The target is an 8-oxo-dGTP diphosphatase from Eubacteriales: MKHYYVTAAILINNGEILCMQRGPSKYEYVAYKYEFPGGKVEESESLEGCLQRELKEEMGIVVEIMPEQFFMTVEHSYPDFAITMHTYICPVNTREFIMHEHKDFKWLPKEKISVLDWADADKPIVESLLKSEVV

The starting binder is a nanobody: EVQLVESGGGVVQPGGSLRLSCVASRISIRKSIMAWYRQTPGNQRDWLATILGEDFLNYADSVKGRFTVSRDNAKNTVYLQMNSLRPEDTALYYCRDAINKYWGQGTLVTVSS

The two are predicted to dock like this:
């Protein structure tokens, strides 16, 4: 079974969290699901550096990711692959971005994010955010 | 304006303990990501510890098991309990508000015989 190491960003602006919808996928269990933006860690890349690169590539935004921003790690097994996902809280000054990869997005207050159809690996992050006083 | 004020630094012998405090004003630490960093002359600030909500505490490997970050929401204060101190822990210690991106002015810790 393939195992991917990924990073993801919990982007926060004005007390709301960015939730992004995936497009089509050959894996029905993630197609059109909501997720936190990010991507796969490449060889010799730090987690923070990976997330900075992925946000620039996927959304055209430049943000600094610091170790202090680490939120949690999720281990999840899908039918065809497993992932280890490291997440970071990323406060931003603007909601402006370019949507290169995702189908749709919503900025939502913490109390309303659970209404979305999240990919299974992202659900523990949603649950933890609901219990956290950070947002 | 957000203000972070560190205190509790001082001179201590190796193996000793100190408790640092960081009092915040104009923000609620409950709703922020609070962190401790330290800096030696000529070097960048090194991350030490972060407190995120009730359930999420992170530490740098260099201090794990010796330092404990905590907070008192009623006093709007973050603490760093430092045990088993070593000469290499000598540094200026900073409190950081990661959400609002503010730094305190620092408190000096000197570990020497």
């Amino acid at each position: 079974m393939k195992h991917y190491y990924v990073t993801a960003a919990i982007l926060i602006n004005n007390g709301e969290i960015l939730c992004m919808q995936r497009g089509p996928s050959k894996y029905e269990y993630v197609a059109y699901k909501y997720e936190f933006p990010g991507g796969k860690v490449e060889e010799s890349e730090s987690l923070e550096g990976c997330l900075q690169r992925e946000l620039k590539e996927e959304m055209g935004i430049v943000v600094e990711i610091m170790p202090e921003q680490f939120f949690m790690t999720v281990e999840h097994s899908y039918p065809d692959f497993a992932i280890t996902m490291h997440t970071y809280i990323c406060p931003v000054n603007t909601r402006e971005f370019i949507m290169h990869e995702h189908k749709d997005f919503k900025w939502l207050p913490k109390e309303k994010i659970s209404v979305l159809d999240w990919a299974d690996a992202d659900k523990p992050i949603v649950e933890s955010l609901l219990k956290s006083e950070v947002v | 304006e957000v203000q972070l004020v560190e205190s509790g630094g001082g001179v201590v012998q190796p193996g000793g303990s100190l408790r640092l405090s960081c009092v915040a004003s104009r923000i609620s630490i409950r709703k922020s990501i609070m962190a401790w960093y330290r800096q030696t002359p000529g070097n960048q600030r090194d991350w030490l510890a972060t407190i995120l909500g009730e359930d999420f505490l992170n530490y740098a490997d260099s201090v794990k098991g010796r330092f404990t970050v905590s907070r008192d929401n009623a006093k709007n204060t973050v603490y760093l309990q430092m045990n088993s101190l070593r000469p290499e822990d000598t540094a200026l210690y900073y409190c950081r508000d990661a959400i609002n991106k503010y730094w305190g002015q620092g408190t000096l810790v000197t570990v020497s015989s």

The site centres on target residues Met66 to Met72, which include acidic Glu68 and aromatic Phe70 and Phe71, with Ile89, Pro91, Glu133 and Val134 alongside. The nanobody surrounds Glu68: its Arg96 forms a salt bridge, Tyr37 makes a hydrogen bond, Thr50 bonds to the backbone, and Ala35, Trp47 and Ala98 pack close by. Residues are numbered sequentially along each chain, not by an antibody scheme. All structures and outcomes here come from prediction, not from an assay.

In this model, the first variant, Arg30→Phe/Ile33→Leu, appears to leave the nanobody far worse at binding. In the starting CDR1, Arg30 grazes target Glu133, while Ile33 rests against target Ile89 and Val134. The swaps remove a positive charge near an acid and reshape a hydrophobic contact, but the variant cannot be placed reliably enough to show what follows.

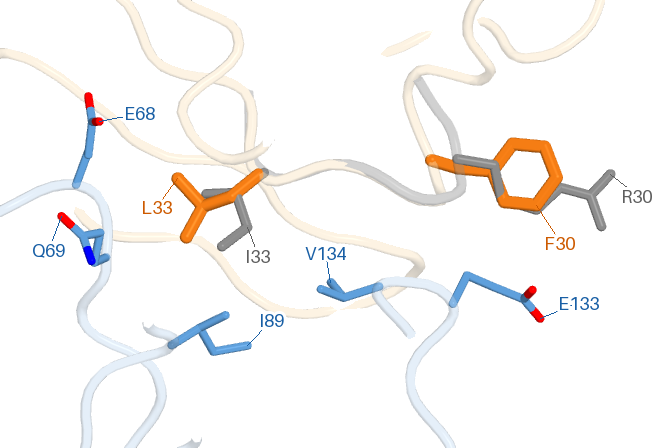
Arg30→Phe/Ile33→Leu is overlaid on the earlier pose, with old side chains gray, new ones orange, and target residues including Ile89, Glu133 and Val134 blue. Each close-up shows one of several predicted models, with close polar atoms joined by dashes; some don't hold up in repeat predictions, and the text doesn't count them.

The Ile33→Gln/Gly53→Ser pair reduces predicted affinity. A polar amide replaces the hydrocarbon facing target Ile89 and Val134, and CDR2 gains a side chain where glycine just brushed Val134. No dependable pose emerges, though polar groups plausibly suit this greasy patch poorly.

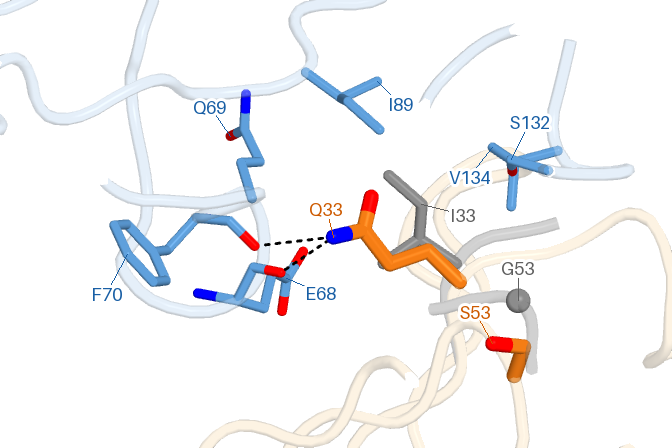
Ile33→Gln/Gly53→Ser is shown with target Ile89, Ser132 and Val134.

For modelled binding, Lys101→Gly is detrimental. This CDR3 lysine has no steady contact with the target and the variant's placement is uncertain, so contacts do not explain the loss. Glycine may make the loop too flexible.

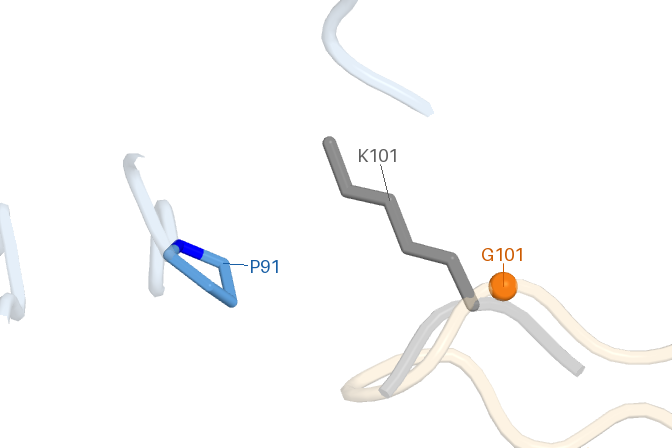
Lys101→Gly is shown with target Pro91.

Ile33→Leu/Leu52→Ile is predicted to be a wash, and is not kept. Binder residue 33 trades target Ile89 and Val134 for Glu68, while residue 52 in CDR2 moves from target Phe71 to Val134. One position seems to cover what the other vacates: even isomers, differing only in their branch point, can find different partners.

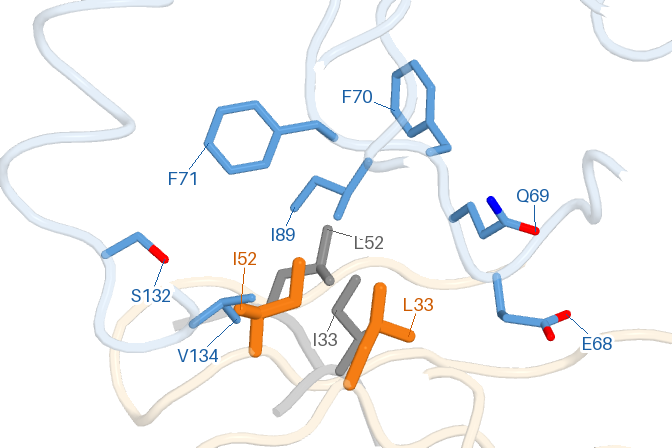
Ile33→Leu/Leu52→Ile appears with target Glu68, Phe71, Ile89 and Val134.

Given Ile33→Leu alone, computed binding drops, and the model finds no convincing arrangement. This isolates the swap and suggests that isoleucine, branched next to the backbone, fits target Ile89 and Val134 better. It also implies that Ile52 compensates in the previous variant.

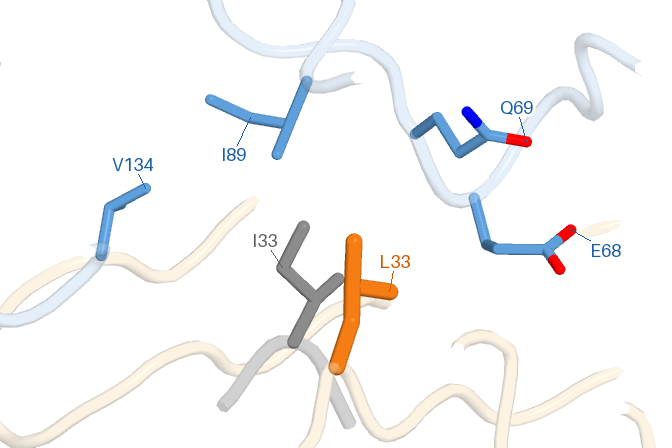
Ile33→Leu appears with target Glu68, Ile89 and Val134.

In this model, Ile33→Leu/Arg96→Asn appears to leave the nanobody far worse at binding, with no settled pose. Besides disturbing the hydrophobic contact, it removes the CDR3 charge that pairs with target Glu68. The loss exceeds that of Leu33 alone, which points to a role for the salt bridge.

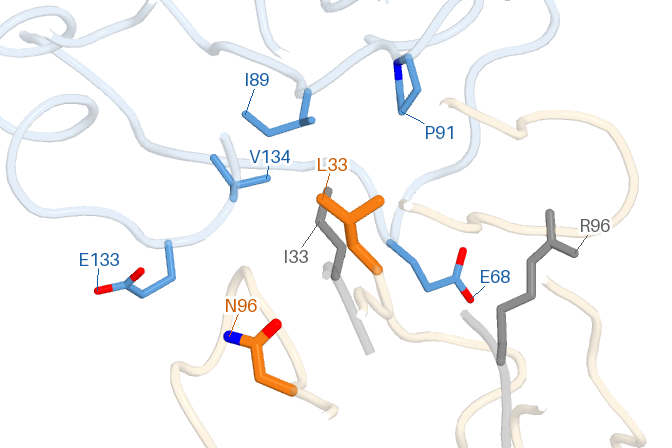
Ile33→Leu/Arg96→Asn is drawn with target Glu68, Ile89 and Val134.

The Phe56→Gln swap enhances predicted affinity, and this variant becomes the best design so far. In CDR2, the phenylalanine lay against target Phe71, Met72 and Ser128; the glutamine hydrogen-bonds to the backbone of Phe71. Elsewhere, binder Ile99 gains contact with target Val134 and binder Trp103 with target Met66, while Thr50 gives up its bond to the target backbone. An aromatic target residue still has polar backbone atoms, and satisfying them may be worth more here than ring packing.

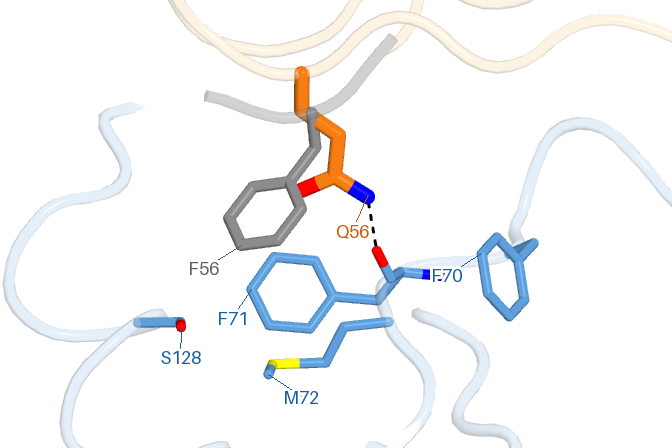
Phe56→Gln is drawn with target Phe70, Phe71, Met72 and Ser128.

With Gln56 carried forward, Arg96→Asn is strongly detrimental to modelled binding, and the complex becomes uncertain. Asparagine is short and neutral, so it cannot reproduce arginine's salt bridge to target Glu68. As a single swap, this gives direct evidence that the prediction depends on Arg96.

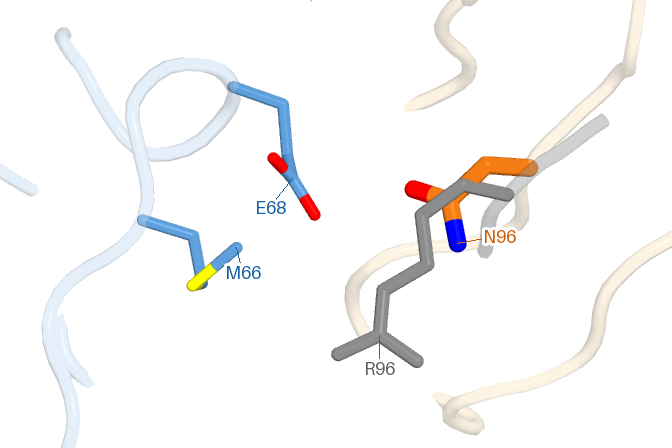
Arg96→Asn is shown with target Met66 and Glu68.

Ala35→Gly/Ile99→Glu is predicted to be a major setback. It removes the CDR1 methyl group touching target Glu68 and puts a negative charge where CDR3 met hydrophobic target Val134. Either could be costly, and there is no trustworthy structure to help separate them.

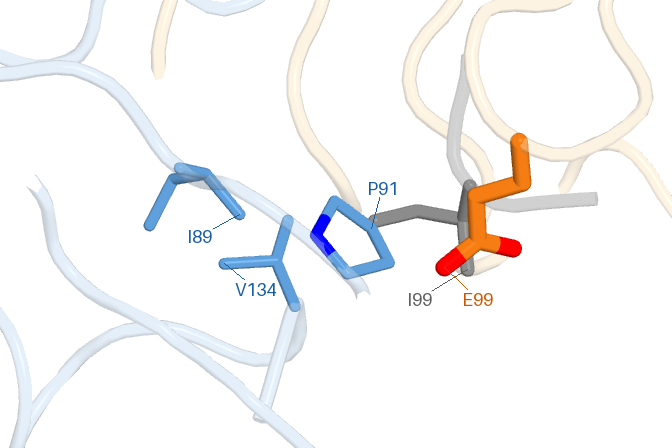
Ile99→Glu is shown with target Ile89, Pro91 and Val134.

Given Arg96→Lys/Ala98→Val, expected binding drops sharply and no clear pose remains. Both original CDR3 residues contact target Glu68. Lysine keeps the charge but lacks arginine's flat, hydrogen-bonding guanidinium group, while valine adds bulk. Altered salt-bridge geometry, crowding or both may be responsible.

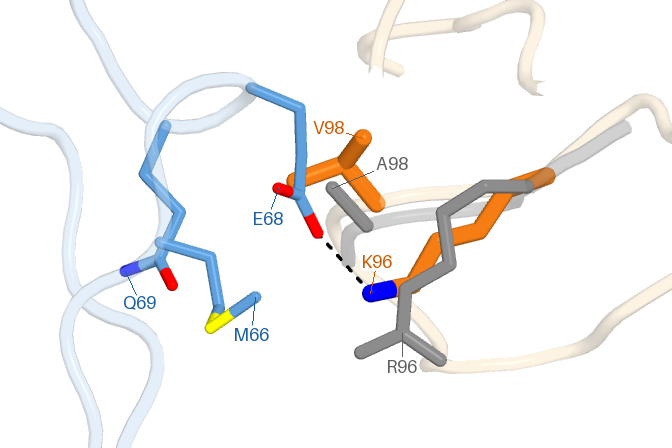
Arg96→Lys/Ala98→Val appears with target Met66, Glu68 and Gln69.

In this model, Thr50→Ser/Ile99→Ser appears to leave the nanobody much worse at binding. In CDR2, Ser50 only skims target Glu68, where threonine packed, and Ser99 loses hold of target Val134. Binder Glu54 picks up target Glu133, but binder Arg30 stops packing there, and framework Tyr37 and Trp103 leave target Met66. Trimming two side chains seems to loosen the interface well beyond them.

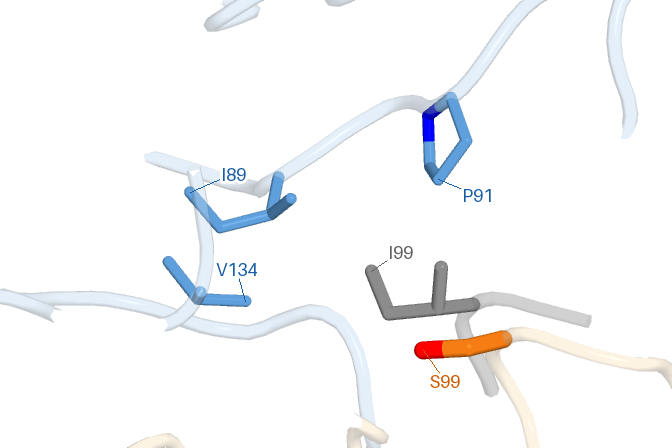
Ile99→Ser appears with target Ile89, Pro91 and Val134.

The Ile33→Val/Ala98→Gln pair greatly reduces predicted affinity. Valine shortens the side chain that reached target Ile89 and Val134, and glutamine needs much more room than alanine beside target Glu68. A gap at one site and crowding at the other are possible, though the model cannot position this variant with confidence.

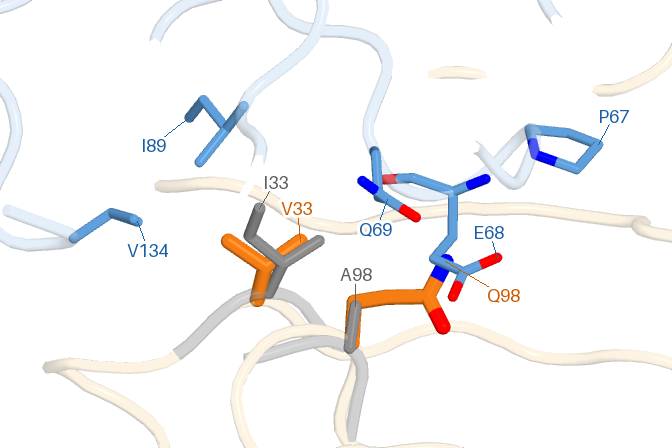
Ile33→Val/Ala98→Gln is overlaid on the earlier pose with target Glu68, Ile89 and Val134.

For computed binding, Gln56→Phe/Asn58→Val is highly detrimental, leaving the pose unresolved. Restoring phenylalanine removes the amide that bonds to the backbone of target Phe71, and valine replaces the CDR2 asparagine lying against target Phe70. The reversal probably accounts for some of the loss, but valine's share is unknown.

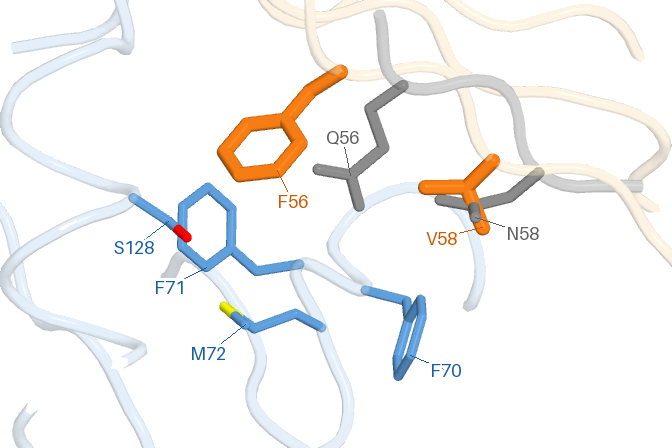
Gln56→Phe/Asn58→Val is drawn with target Phe70, Phe71 and Met72.

Gln56→Val/Ile99→Trp is likely a setback, according to the model. Val56 touches target Phe71 without the hydrogen bond, while Trp99 extends isoleucine's contact with target Val134 to Ile12 and Pro91. Binder Thr50 and Asn58 gain bonds to the backbone of target Glu68 and Phe70 respectively, but Tyr37 and Trp103 again part from target Met66. The new contacts apparently fail to repay those lost.

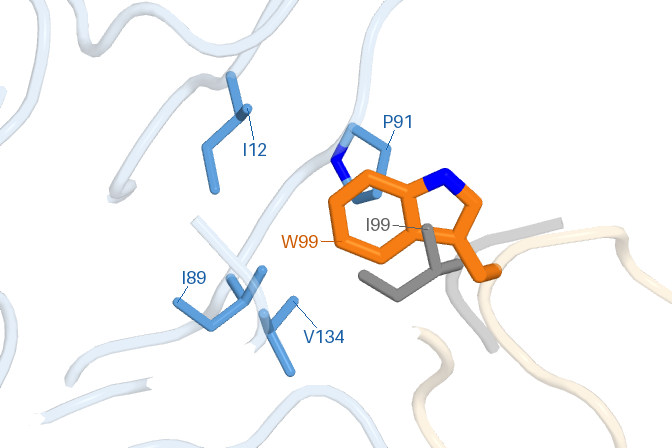
Ile99→Trp is drawn with target Ile12, Ile89, Pro91 and Val134.

Given Arg30→Ile/Leu52→His, predicted binding drops. In the best design so far, Arg30 forms a salt bridge with target Glu133; isoleucine keeps the contact but cannot pair with the charge. The more polar His52 retains target Phe71 but loses leucine's contact with target Val134. Either loss could matter.

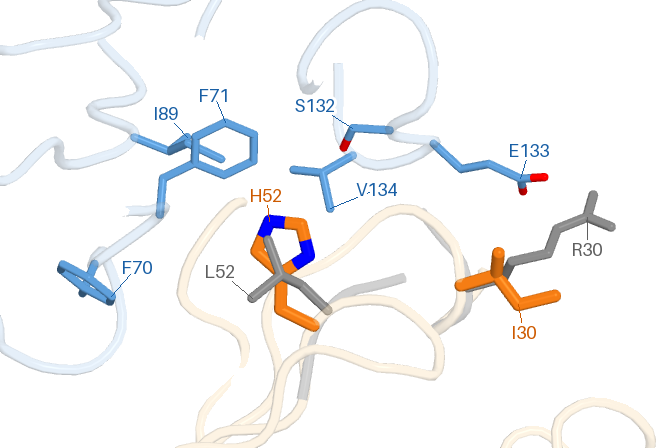
Arg30→Ile/Leu52→His is shown with target Phe71, Glu133 and Val134.

In this model, Lys31→Ser/Ala35→His appears to leave the nanobody far worse at binding, without a reliable pose. Lys31 in CDR1 only brushes target Glu133 and Val134, whereas Ala35 sits against target Glu68. Fitting a ring in place of that methyl group is the likelier problem, although neither swap is tested alone.

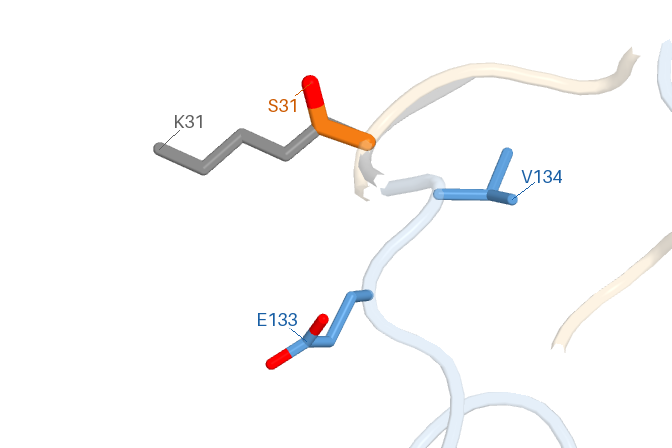
Lys31→Ser is overlaid on the earlier pose with target Glu133 and Val134.

The Leu57→Ile/Ala98→Gly pair greatly enhances predicted affinity, and both swaps join the best design so far. Residue 57 in CDR2 has no steady target contact before or after. Ala98 pressed against target Glu68, whereas glycine lightly touches Glu68 and Pro91. These contacts do not explain the gain. Glycine may ease crowding or let CDR3 settle differently, and isoleucine may steady the stretch next to binder Gln56, but neither can be given the credit alone.

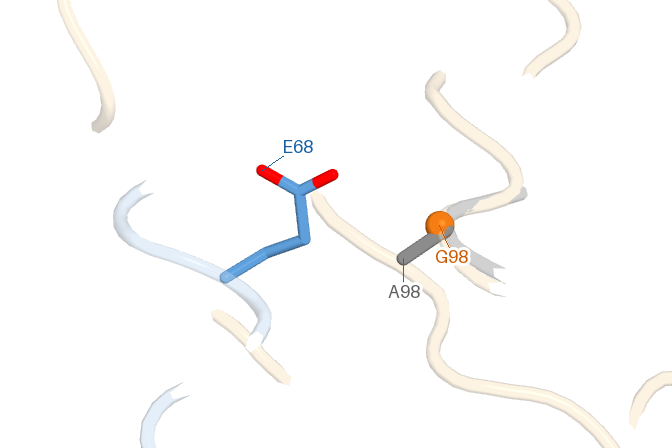
Ala98→Gly is shown with target Glu68.

Glu54→Pro is likely a wash in this model, and is not kept. Neither side chain at this CDR2 position makes a steady target contact, which may be why so different a residue is tolerated. A salt bridge appears between binder Arg71 and target Glu133, with no clear predicted benefit.

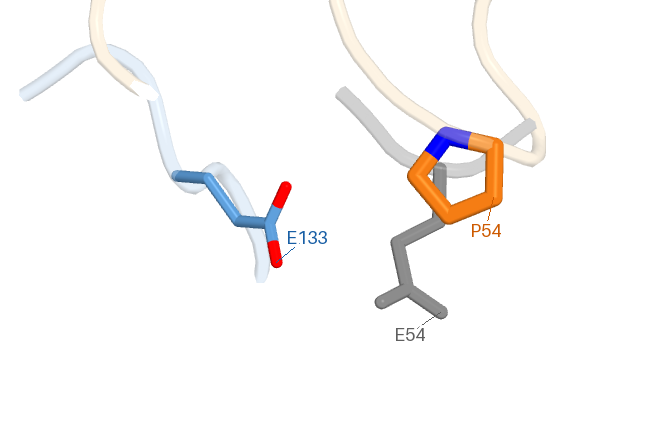
Glu54→Pro is shown with target Glu133.

The best design overall carries Phe56→Gln/Leu57→Ile/Ala98→Gly, has a confidently modelled interface, and is predicted to bind far better than the start: EVQLVESGGGVVQPGGSLRLSCVASRISIRKSIMAWYRQTPGNQRDWLATILGEDQINYADSVKGRFTVSRDNAKNTVYLQMNSLRPEDTALYYCRDGINKYWGQGTLVTVSS

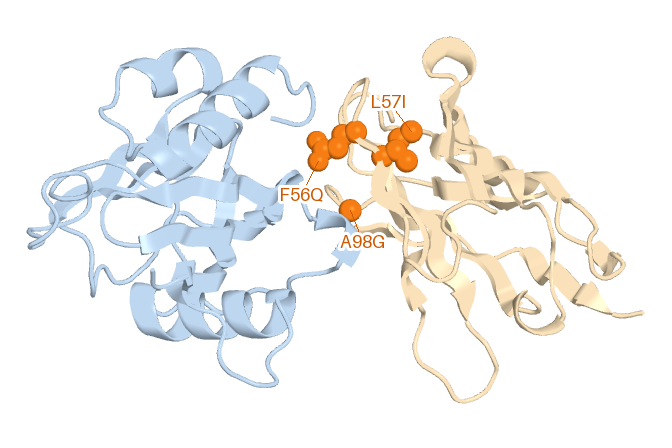
The whole final complex shows the target in pale blue and the binder in pale orange, with side chains that differ from the start as orange spheres.

The predictions favor a binder that encloses target Glu68 without crowding it. That means arginine at binder position 96 for the salt bridge, with Tyr37 supplying a hydrogen bond and Ala35, Trp47 and Thr50 packing around it. Position 98 does best small, as glycine accompanied by Ile57. At position 56, the predictions favor glutamine, whose amide can bond to the backbone of target Phe71.

Around that core, they favor aliphatic Ile33, Leu52 and Ile99 against the target's Phe71, Ile89 and Val134. The best design also keeps Arg30 paired with target Glu133, Asn58 on target Phe70, and Tyr37 and Trp103 on target Met66. Single swaps argue against asparagine at binder position 96, leucine alone at 33 and glycine at 101. Paired swaps warn, less conclusively, against bulk at 35 or 98 and polar side chains at 33, 52 or 99.